Student: The target is a NUDIX hydrolase from Actinomycetes, possibly a single domain of it: MPKAAIMVVLDGLGNVLMMWRHRFIIDRWVWELPGGYVDPDEDPAITAAREVEEETGWRPRDVRPLGSFQPSVGTTDAENLLYVAMGADHIGDPVDINEAERVRWIPLASVRDRMARGEIVGAASQVALLHVLAYPPT

The starting antibody Fv is: VH: QITLKESGPTLVKPTQTLTLTCTFSGFSLSTTGVGVSWIRQPPGKALEWLASIWSDNKKDNNPSLKSRLTVTKDTSKNQVVLTMTNMDPVDTATYYCARLLDIENGTDPFDVWGQGTLVTVSS VL: DIQMTQSPSSLSTSVGDRVTITCRASQGVFNFFAWYQQKPGKAPKLLIYAANKLQSGVASRFSGSGSGTDFTFTISSLQPEDVATYFCQQDESFSYTFGQGTKLEIK

Modelled complex:
Amino acid sequence: MPKAAIMVVLDGLGNVLMMWRHRFIIDRWVWELPGGYVDPDEDPAITAAREVEEETGWRPRDVRPLGSFQPSVGTTDAENLLYVAMGADHIGDPVDINEAERVRWIPLASVRDRMARGEIVGAASQVALLHVLAYPPT
Amino acid sequence: QITLKESGPTLVKPTQTLTLTCTFSGFSLSTTGVGVSWIRQPPGKALEWLASIWSDNKKDNNPSLKSRLTVTKDTSKNQVVLTMTNMDPVDTATYYCARLLDIENGTDPFDVWGQGTLVTVSS
Amino acid sequence: DIQMTQSPSSLSTSVGDRVTITCRASQGVFNFFAWYQQKPGKAPKLLIYAANKLQSGVASRFSGSGSGTDFTFTISSLQPEDVATYFCQQDESFSYTFGQGTKLEIK
Repeated sequence: MPKAAIMVVLDGLGNVLMMWRHRFIIDRWVWELPGGYVDPDEDPAITAAREVEEETGWRPRDVRPLGSFQPSVGTTDAENLLYVAMGADHIGDPVDINEAERVRWIPLASVRDRMARGEIVGAASQVALLHVLAYPPT
Repeated sequence: QITLKESGPTLVKPTQTLTLTCTFSGFSLSTTGVGVSWIRQPPGKALEWLASIWSDNKKDNNPSLKSRLTVTKDTSKNQVVLTMTNMDPVDTATYYCARLLDIENGTDPFDVWGQGTLVTVSS
Repeated sequence: DIQMTQSPSSLSTSVGDRVTITCRASQGVFNFFAWYQQKPGKAPKLLIYAANKLQSGVASRFSGSGSGTDFTFTISSLQPEDVATYFCQQDESFSYTFGQGTKLEIK
């Protein structure tokens, strides 16, 4: 499986950039972090930053690695690479309008409540957000 | 200076379709993060959001009314049009259009409102 | 389908008094929250957005506080021109709902 790169984009005001999108298989609207599959010939951090800009219209700054994990280590090699960005610049409307219905800066303080309410369900989004909550970047 | 003004019929019979036009100035629906919403207020009652249309053509509708509502825009004329089908006396209200402002993908307040137009639904 | 409940439904107080109006959301809306003023016969006017941020051109006697489900709107010293109905509003999840309003009068 190709690797995936996912980014926690922080605005320095206590918010994280997320996408409100419909997931066909579970027939639910959910909040997700931006990201995408990595080209084998490209730096995954560059892929993550480009995917963020294309999906959200925000260009991340000061990108740093956050970690990685395997969502299905017993069955599939599908590594998820996690990044954090310390800031972003608003470039315009998202270029890839099929990735999300809406984009919003979500208070980090709301993330646990949103998980409890079933609004954040994706493994990569939960792992990355919980990582940032447990180990706030400086 | 930003202004919005509602226009259309003030009296509509039950079952008819209401068409209202919002004409605005001082901003453009070509600007990122800007939208126009329709909100109504029955006499002496709470405000009720109806529908919104954004600069990128995304639309939102109040789920309880979505089968009756259509919102469209004409960016070159600075106009947004609301169509509401199958009008009933309970739909008697003052209808407002308001600028919907996405503050950098944050909150979406209604920061400037039109003066409103009273629409009465009766035979 | 987030319901907004304001308290009180009306109040009458004197010029110079501190006024407090509360609003409760049926589920958490964090800071996706606004307050509006509607003077008799006029359209609503935005006063506070993001729960506690004062809109440009709004007098500093108005303020908002709270997060999550419980929000408070305050007028620090009531002025005669503040006779109006005040509405809270949530903008969480791109569906907008308003409180039933609080009618403020001067004795």

Tutor: All structures here are modelled, so read every effect on binding as a prediction rather than a measurement.

Student: Numbering each chain sequentially, light Asp91 in CDR-L3 hydrogen-bonds through its backbone to target Arg104. Does binding survive light Asp91Lys intact?

Tutor: No, it is predicted to weaken sharply, and the starting design remains the incumbent. No reliable pose emerges, but a positive lysine beside that arginine plausibly causes repulsion.

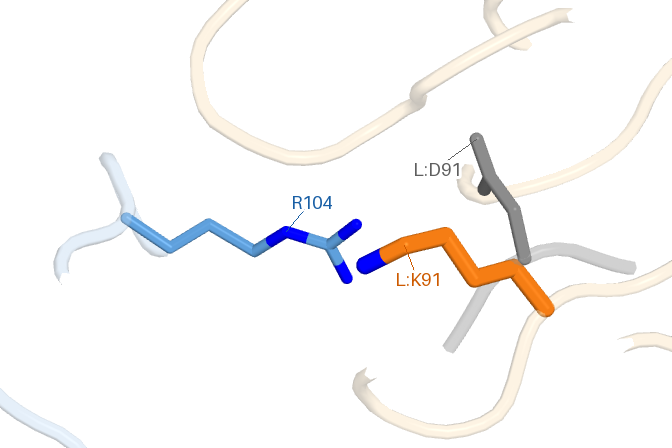
Light Asp91Lys is overlaid on the earlier pose near target Arg104, with the old side chain gray, the new one orange and the target blue. Throughout, dashed lines are the polar contacts of just the one model drawn; only those that persist from model to model count as bonds in the text.

Student: Heavy Thr32 in CDR-H1 rests against target Asp93. If the binder carried heavy Thr32His, would it bind more strongly?

Tutor: No, predicted binding weakens instead. The new contacts are uncertain, though the ring may be too bulky here.

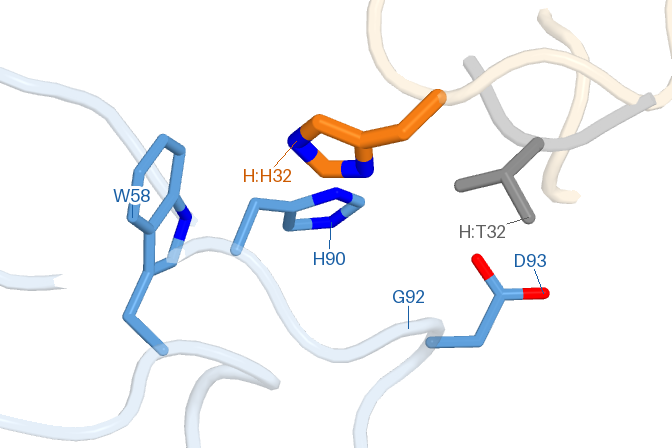
Heavy Thr32His is shown with target Trp58, His90, Gly92 and Asp93.

Student: Heavy Glu104 in CDR-H3 hydrogen-bonds to target His90. Is heavy Glu104Asn worth synthesizing for tighter binding?

Tutor: Probably not; computed binding looks unchanged, so the incumbent stays. Asparagine lies against target Trp58 instead, perhaps exchanging one contact for another of similar value.

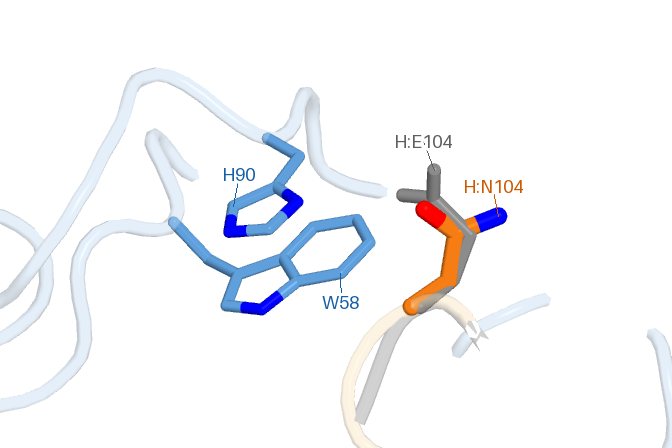
Heavy Glu104Asn is shown with target Trp58 and His90.

Student: Back at light Asp91, with its backbone bond to target Arg104, does binding survive light Asp91Phe?

Tutor: No, it is predicted to weaken. There is no dependable pose to inspect, but a rigid aromatic ring may fit poorly here.

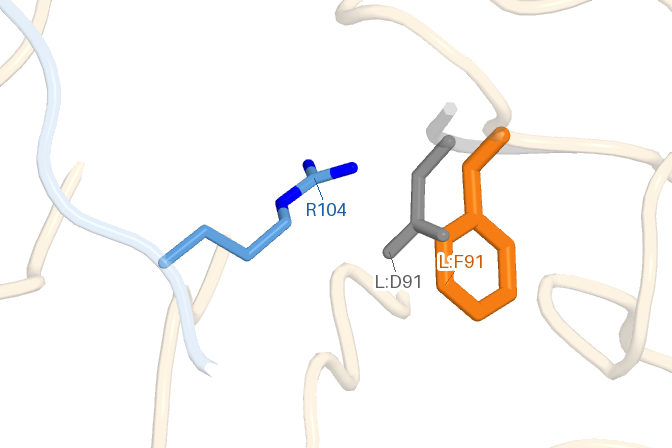
Light Asp91Phe is shown with target Arg104.

Student: Heavy Trp54 in CDR-H2 only grazes target Arg102. Would heavy Trp54Tyr strengthen binding?

Tutor: No, modelled binding weakens, and the pose is uncertain. So slight a contact hardly explains the loss; tryptophan might support the surrounding loops.

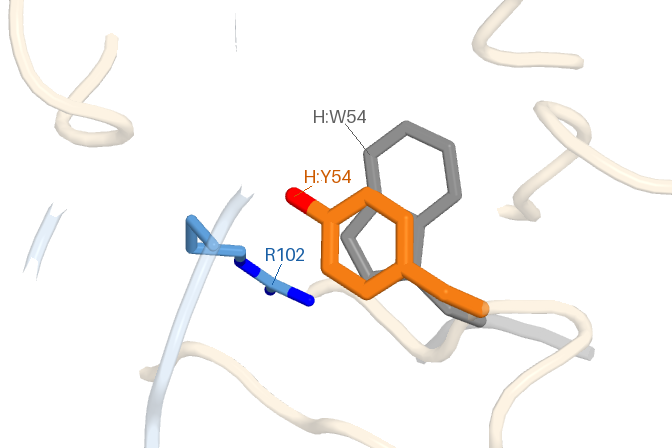
Heavy Trp54Tyr is shown with target Arg102.

Student: The backbone of heavy Gly106 in CDR-H3 hydrogen-bonds to target Arg104. Is heavy Gly106Tyr worth making?

Tutor: Yes, likely so: the predicted gain is large, and this variant becomes the incumbent. Tyrosine hydrogen-bonds to target Asp11 and settles against both it and target Trp105. The ring probably covers surface that glycine cannot reach, while the hydroxyl suits an acidic partner.

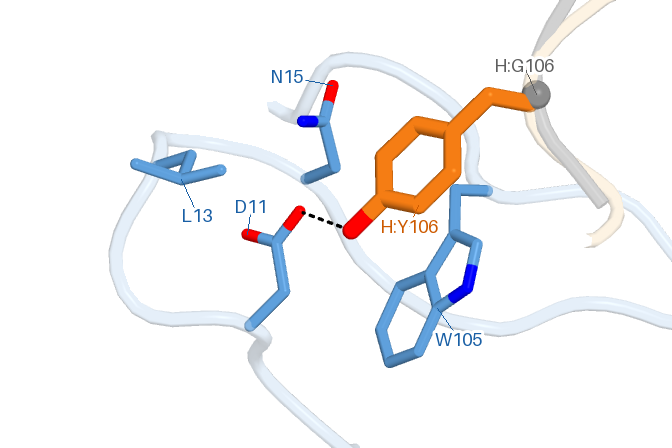
Heavy Gly106Tyr is shown with target Asp11, Leu13, Asn15 and Trp105.

Student: In this incumbent, heavy Glu104 lies against target Trp58. Does binding survive heavy Glu104Asn now?

Tutor: Yes, and it is predicted to improve, so the substitution is kept. Asparagine touches target Trp58 and also hydrogen-bonds to target His90, although heavy Lys58 loses contact with target Arg102. Heavy Tyr106 may position the loop so that the shorter amide reaches both partners. A substitution's value can depend on its neighbors.

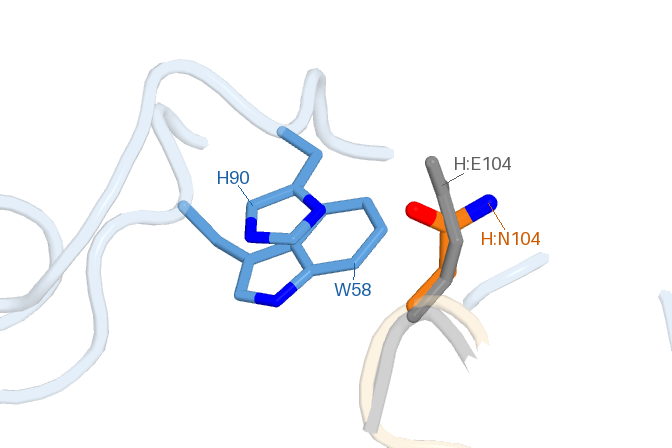
Heavy Glu104Asn is shown again with target Trp58 and His90.

Student: Heavy Asp60 in CDR-H2 sits near target Glu101, another negative charge. Would heavy Asp60Arg make binding stronger?

Tutor: No, expected binding stays about the same, and aspartate remains. Arginine meets target Trp20. Heavy Ser55 and Asp56 gain contacts with target Asp93, and heavy Asp56 forms a salt bridge with target Arg102, but light Glu92 loses its bridge to target Arg117. The gains and loss may cancel.

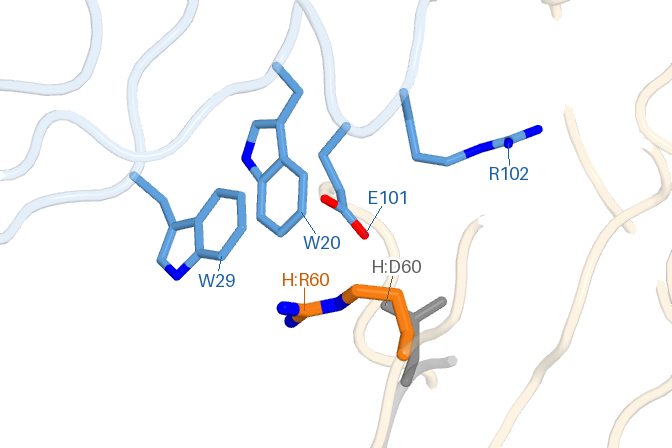
Heavy Asp60Arg is shown with target Trp20, Trp29, Glu101 and Arg102.

Student: Heavy Asn104 touches target Trp58 and bonds to target His90. Is heavy Asn104Ile worth synthesizing?

Tutor: No, it is predicted to bind worse. Isoleucine still meets target Trp58, but its side chain cannot hydrogen-bond. Heavy Tyr106 also loses its packing against target Asp11, and light Gly28 its backbone bond to target Arg117. Hydrophobic contact alone seems insufficient here.

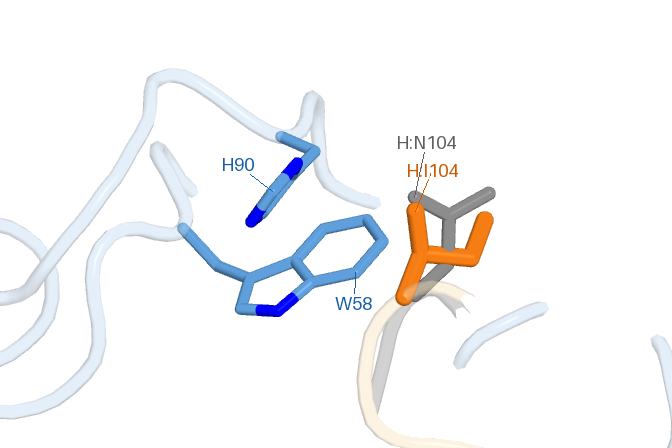
Heavy Asn104Ile is shown with target Trp58 and His90.

Student: Heavy Thr32 now both touches and hydrogen-bonds to target Asp93. Does binding survive heavy Thr32Ser?

Tutor: Yes, intact by prediction, though without a gain threonine stays. Serine keeps the hydrogen bond and gives up the packing. Together with the histidine result, this suggests that a small hydroxyl side chain suits the site.

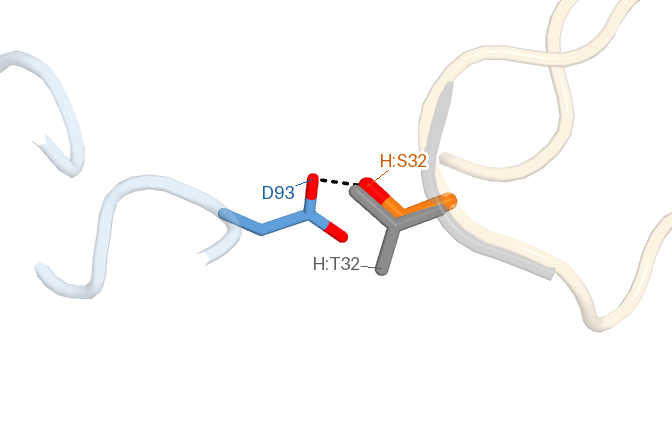
Heavy Thr32Ser is shown with target Asp93.

Student: Heavy Pro109 in CDR-H3 has no consistent contact with the target. Would heavy Pro109Met strengthen binding?

Tutor: Yes, computed binding gets stronger, making this the incumbent. Methionine has no consistent target contact either, but heavy Asp102 gains a salt bridge with target Arg102. The effect looks indirect: replacing proline may let the loop settle differently.

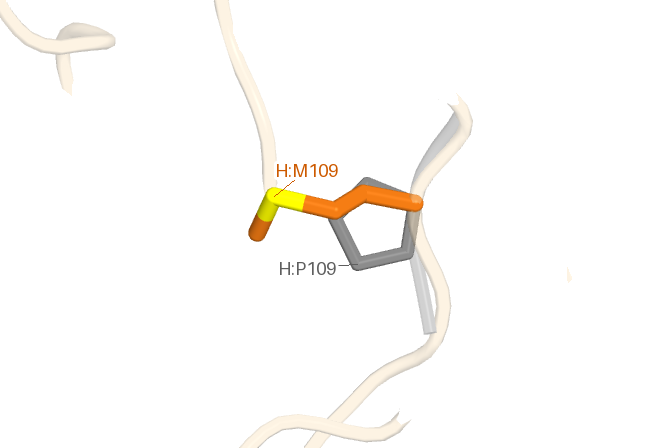
Heavy Pro109Met is shown with no target residue near enough to draw.

Student: Light Phe32 in CDR-L1 presses against target Arg104 and Pro107. Is light Phe32Tyr worth making?

Tutor: Probably not; predicted binding looks unchanged, so phenylalanine stays. Tyrosine retains both contacts and adds a hydrogen bond to the backbone of target Trp105. That bond may only repay the cost of stripping water from the hydroxyl.

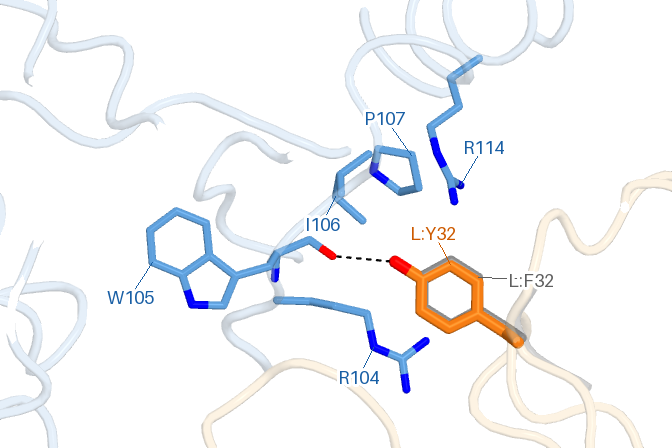
Light Phe32Tyr is shown with target Arg104, Trp105 and Pro107.

Student: Light Asp91 now has a salt bridge to target Arg104 as well as its backbone bond. Does binding survive light Asp91Met?

Tutor: Yes, modelled binding is intact but no better, so the incumbent stands. The bridge goes, the backbone bond persists, and light Glu92 adds its own backbone bond to that arginine. The negative charge thus seems dispensable here. Flexible, neutral methionine may fit where lysine and phenylalanine do not, though those variants have an earlier background.

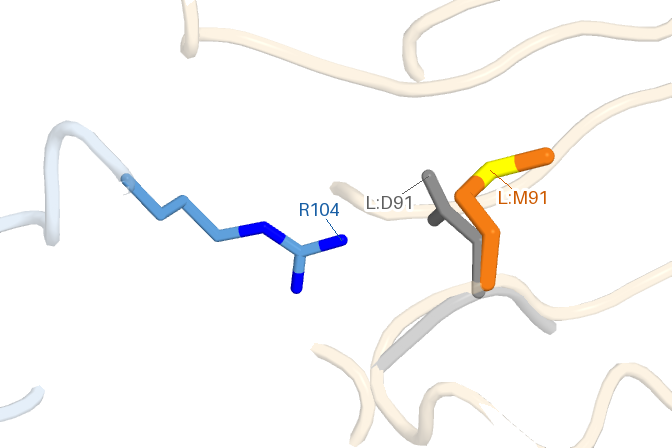
Light Asp91Met is shown with target Arg104.

Student: Light Phe30 in CDR-L1 lies against Ser110 and Asp113 on a target helix. Would light Phe30Tyr bind more strongly?

Tutor: No, predicted binding stays about level, and the substitution is not kept. Tyrosine touches target Ser110, Arg114 and Arg117 and hydrogen-bonds to target Asp113 and Arg117, while heavy Thr32 picks up target Gly92. Water may satisfy those charged partners equally well.

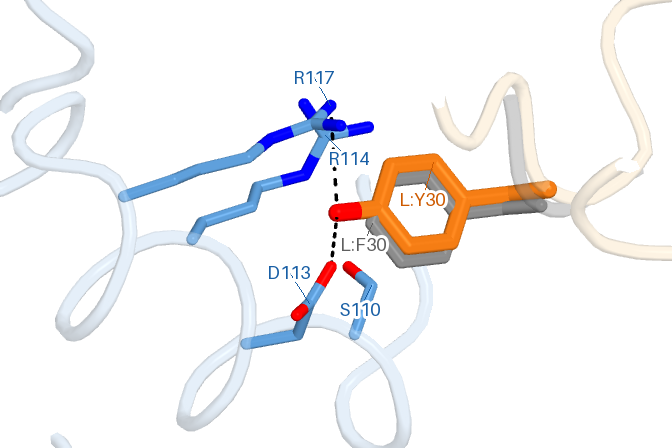
Light Phe30Tyr is shown with target Ser110, Asp113, Arg114 and Arg117.

Student: Light Phe94 in CDR-L3 nestles among target Trp20, Trp31, Arg102 and Arg104. Is light Phe94Gln worth synthesizing?

Tutor: No, it is expected to bind worse. Glutamine reaches only target Trp20 and Arg102. Heavy Trp54 and Asp102 both lose their contacts with that arginine, although heavy Asp60 is no longer near target Glu101. A site lined with tryptophans and arginines probably prefers an aromatic ring to a polar amide.

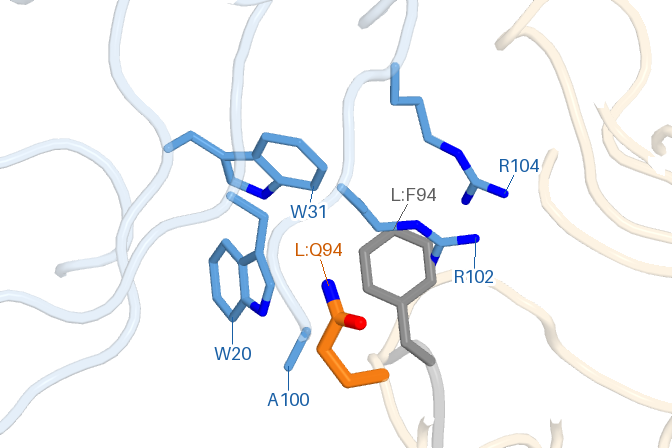
Light Phe94Gln is shown with target Trp20, Trp31, Arg102 and Arg104.

Student: Which variant ranks best overall?

Tutor: The one carrying heavy Gly106Tyr + Glu104Asn + Pro109Met, which has a confidently modelled interface and is predicted to bind far better than the start: VH: QITLKESGPTLVKPTQTLTLTCTFSGFSLSTTGVGVSWIRQPPGKALEWLASIWSDNKKDNNPSLKSRLTVTKDTSKNQVVLTMTNMDPVDTATYYCARLLDINNYTDMFDVWGQGTLVTVSS VL: DIQMTQSPSSLSTSVGDRVTITCRASQGVFNFFAWYQQKPGKAPKLLIYAANKLQSGVASRFSGSGSGTDFTFTISSLQPEDVATYFCQQDESFSYTFGQGTKLEIK

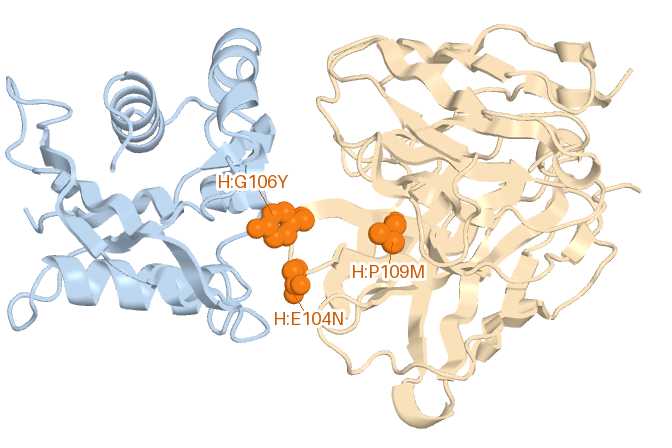
The final complex shows the target in pale blue and the binder in pale orange, with side chains that differ from the start as orange spheres.

Student: What does this target want from a binder?

Tutor: In CDR-H3, the predictions favor tyrosine at heavy 106 against target Asp11 and Trp105, paired with asparagine at heavy 104 for target Trp58 and His90. They also favor methionine over proline at heavy 109. Elsewhere they prefer a small hydroxyl at heavy 32, tryptophan at heavy 54 and phenylalanine at light 94. Either phenylalanine or tyrosine serves at light 30 and 32.

In the model, heavy Asn105 bonds to the backbone of a target strand, while acidic heavy Asp102, heavy Asp108 and light Glu92 pair with target arginines, though no variant tests these positions.

The predictions argue against lysine or phenylalanine at light 91, histidine at heavy 32, tyrosine at heavy 54, isoleucine at heavy 104 and glutamine at light 94. Extra hydrogen bonds alone do not guarantee tighter predicted binding.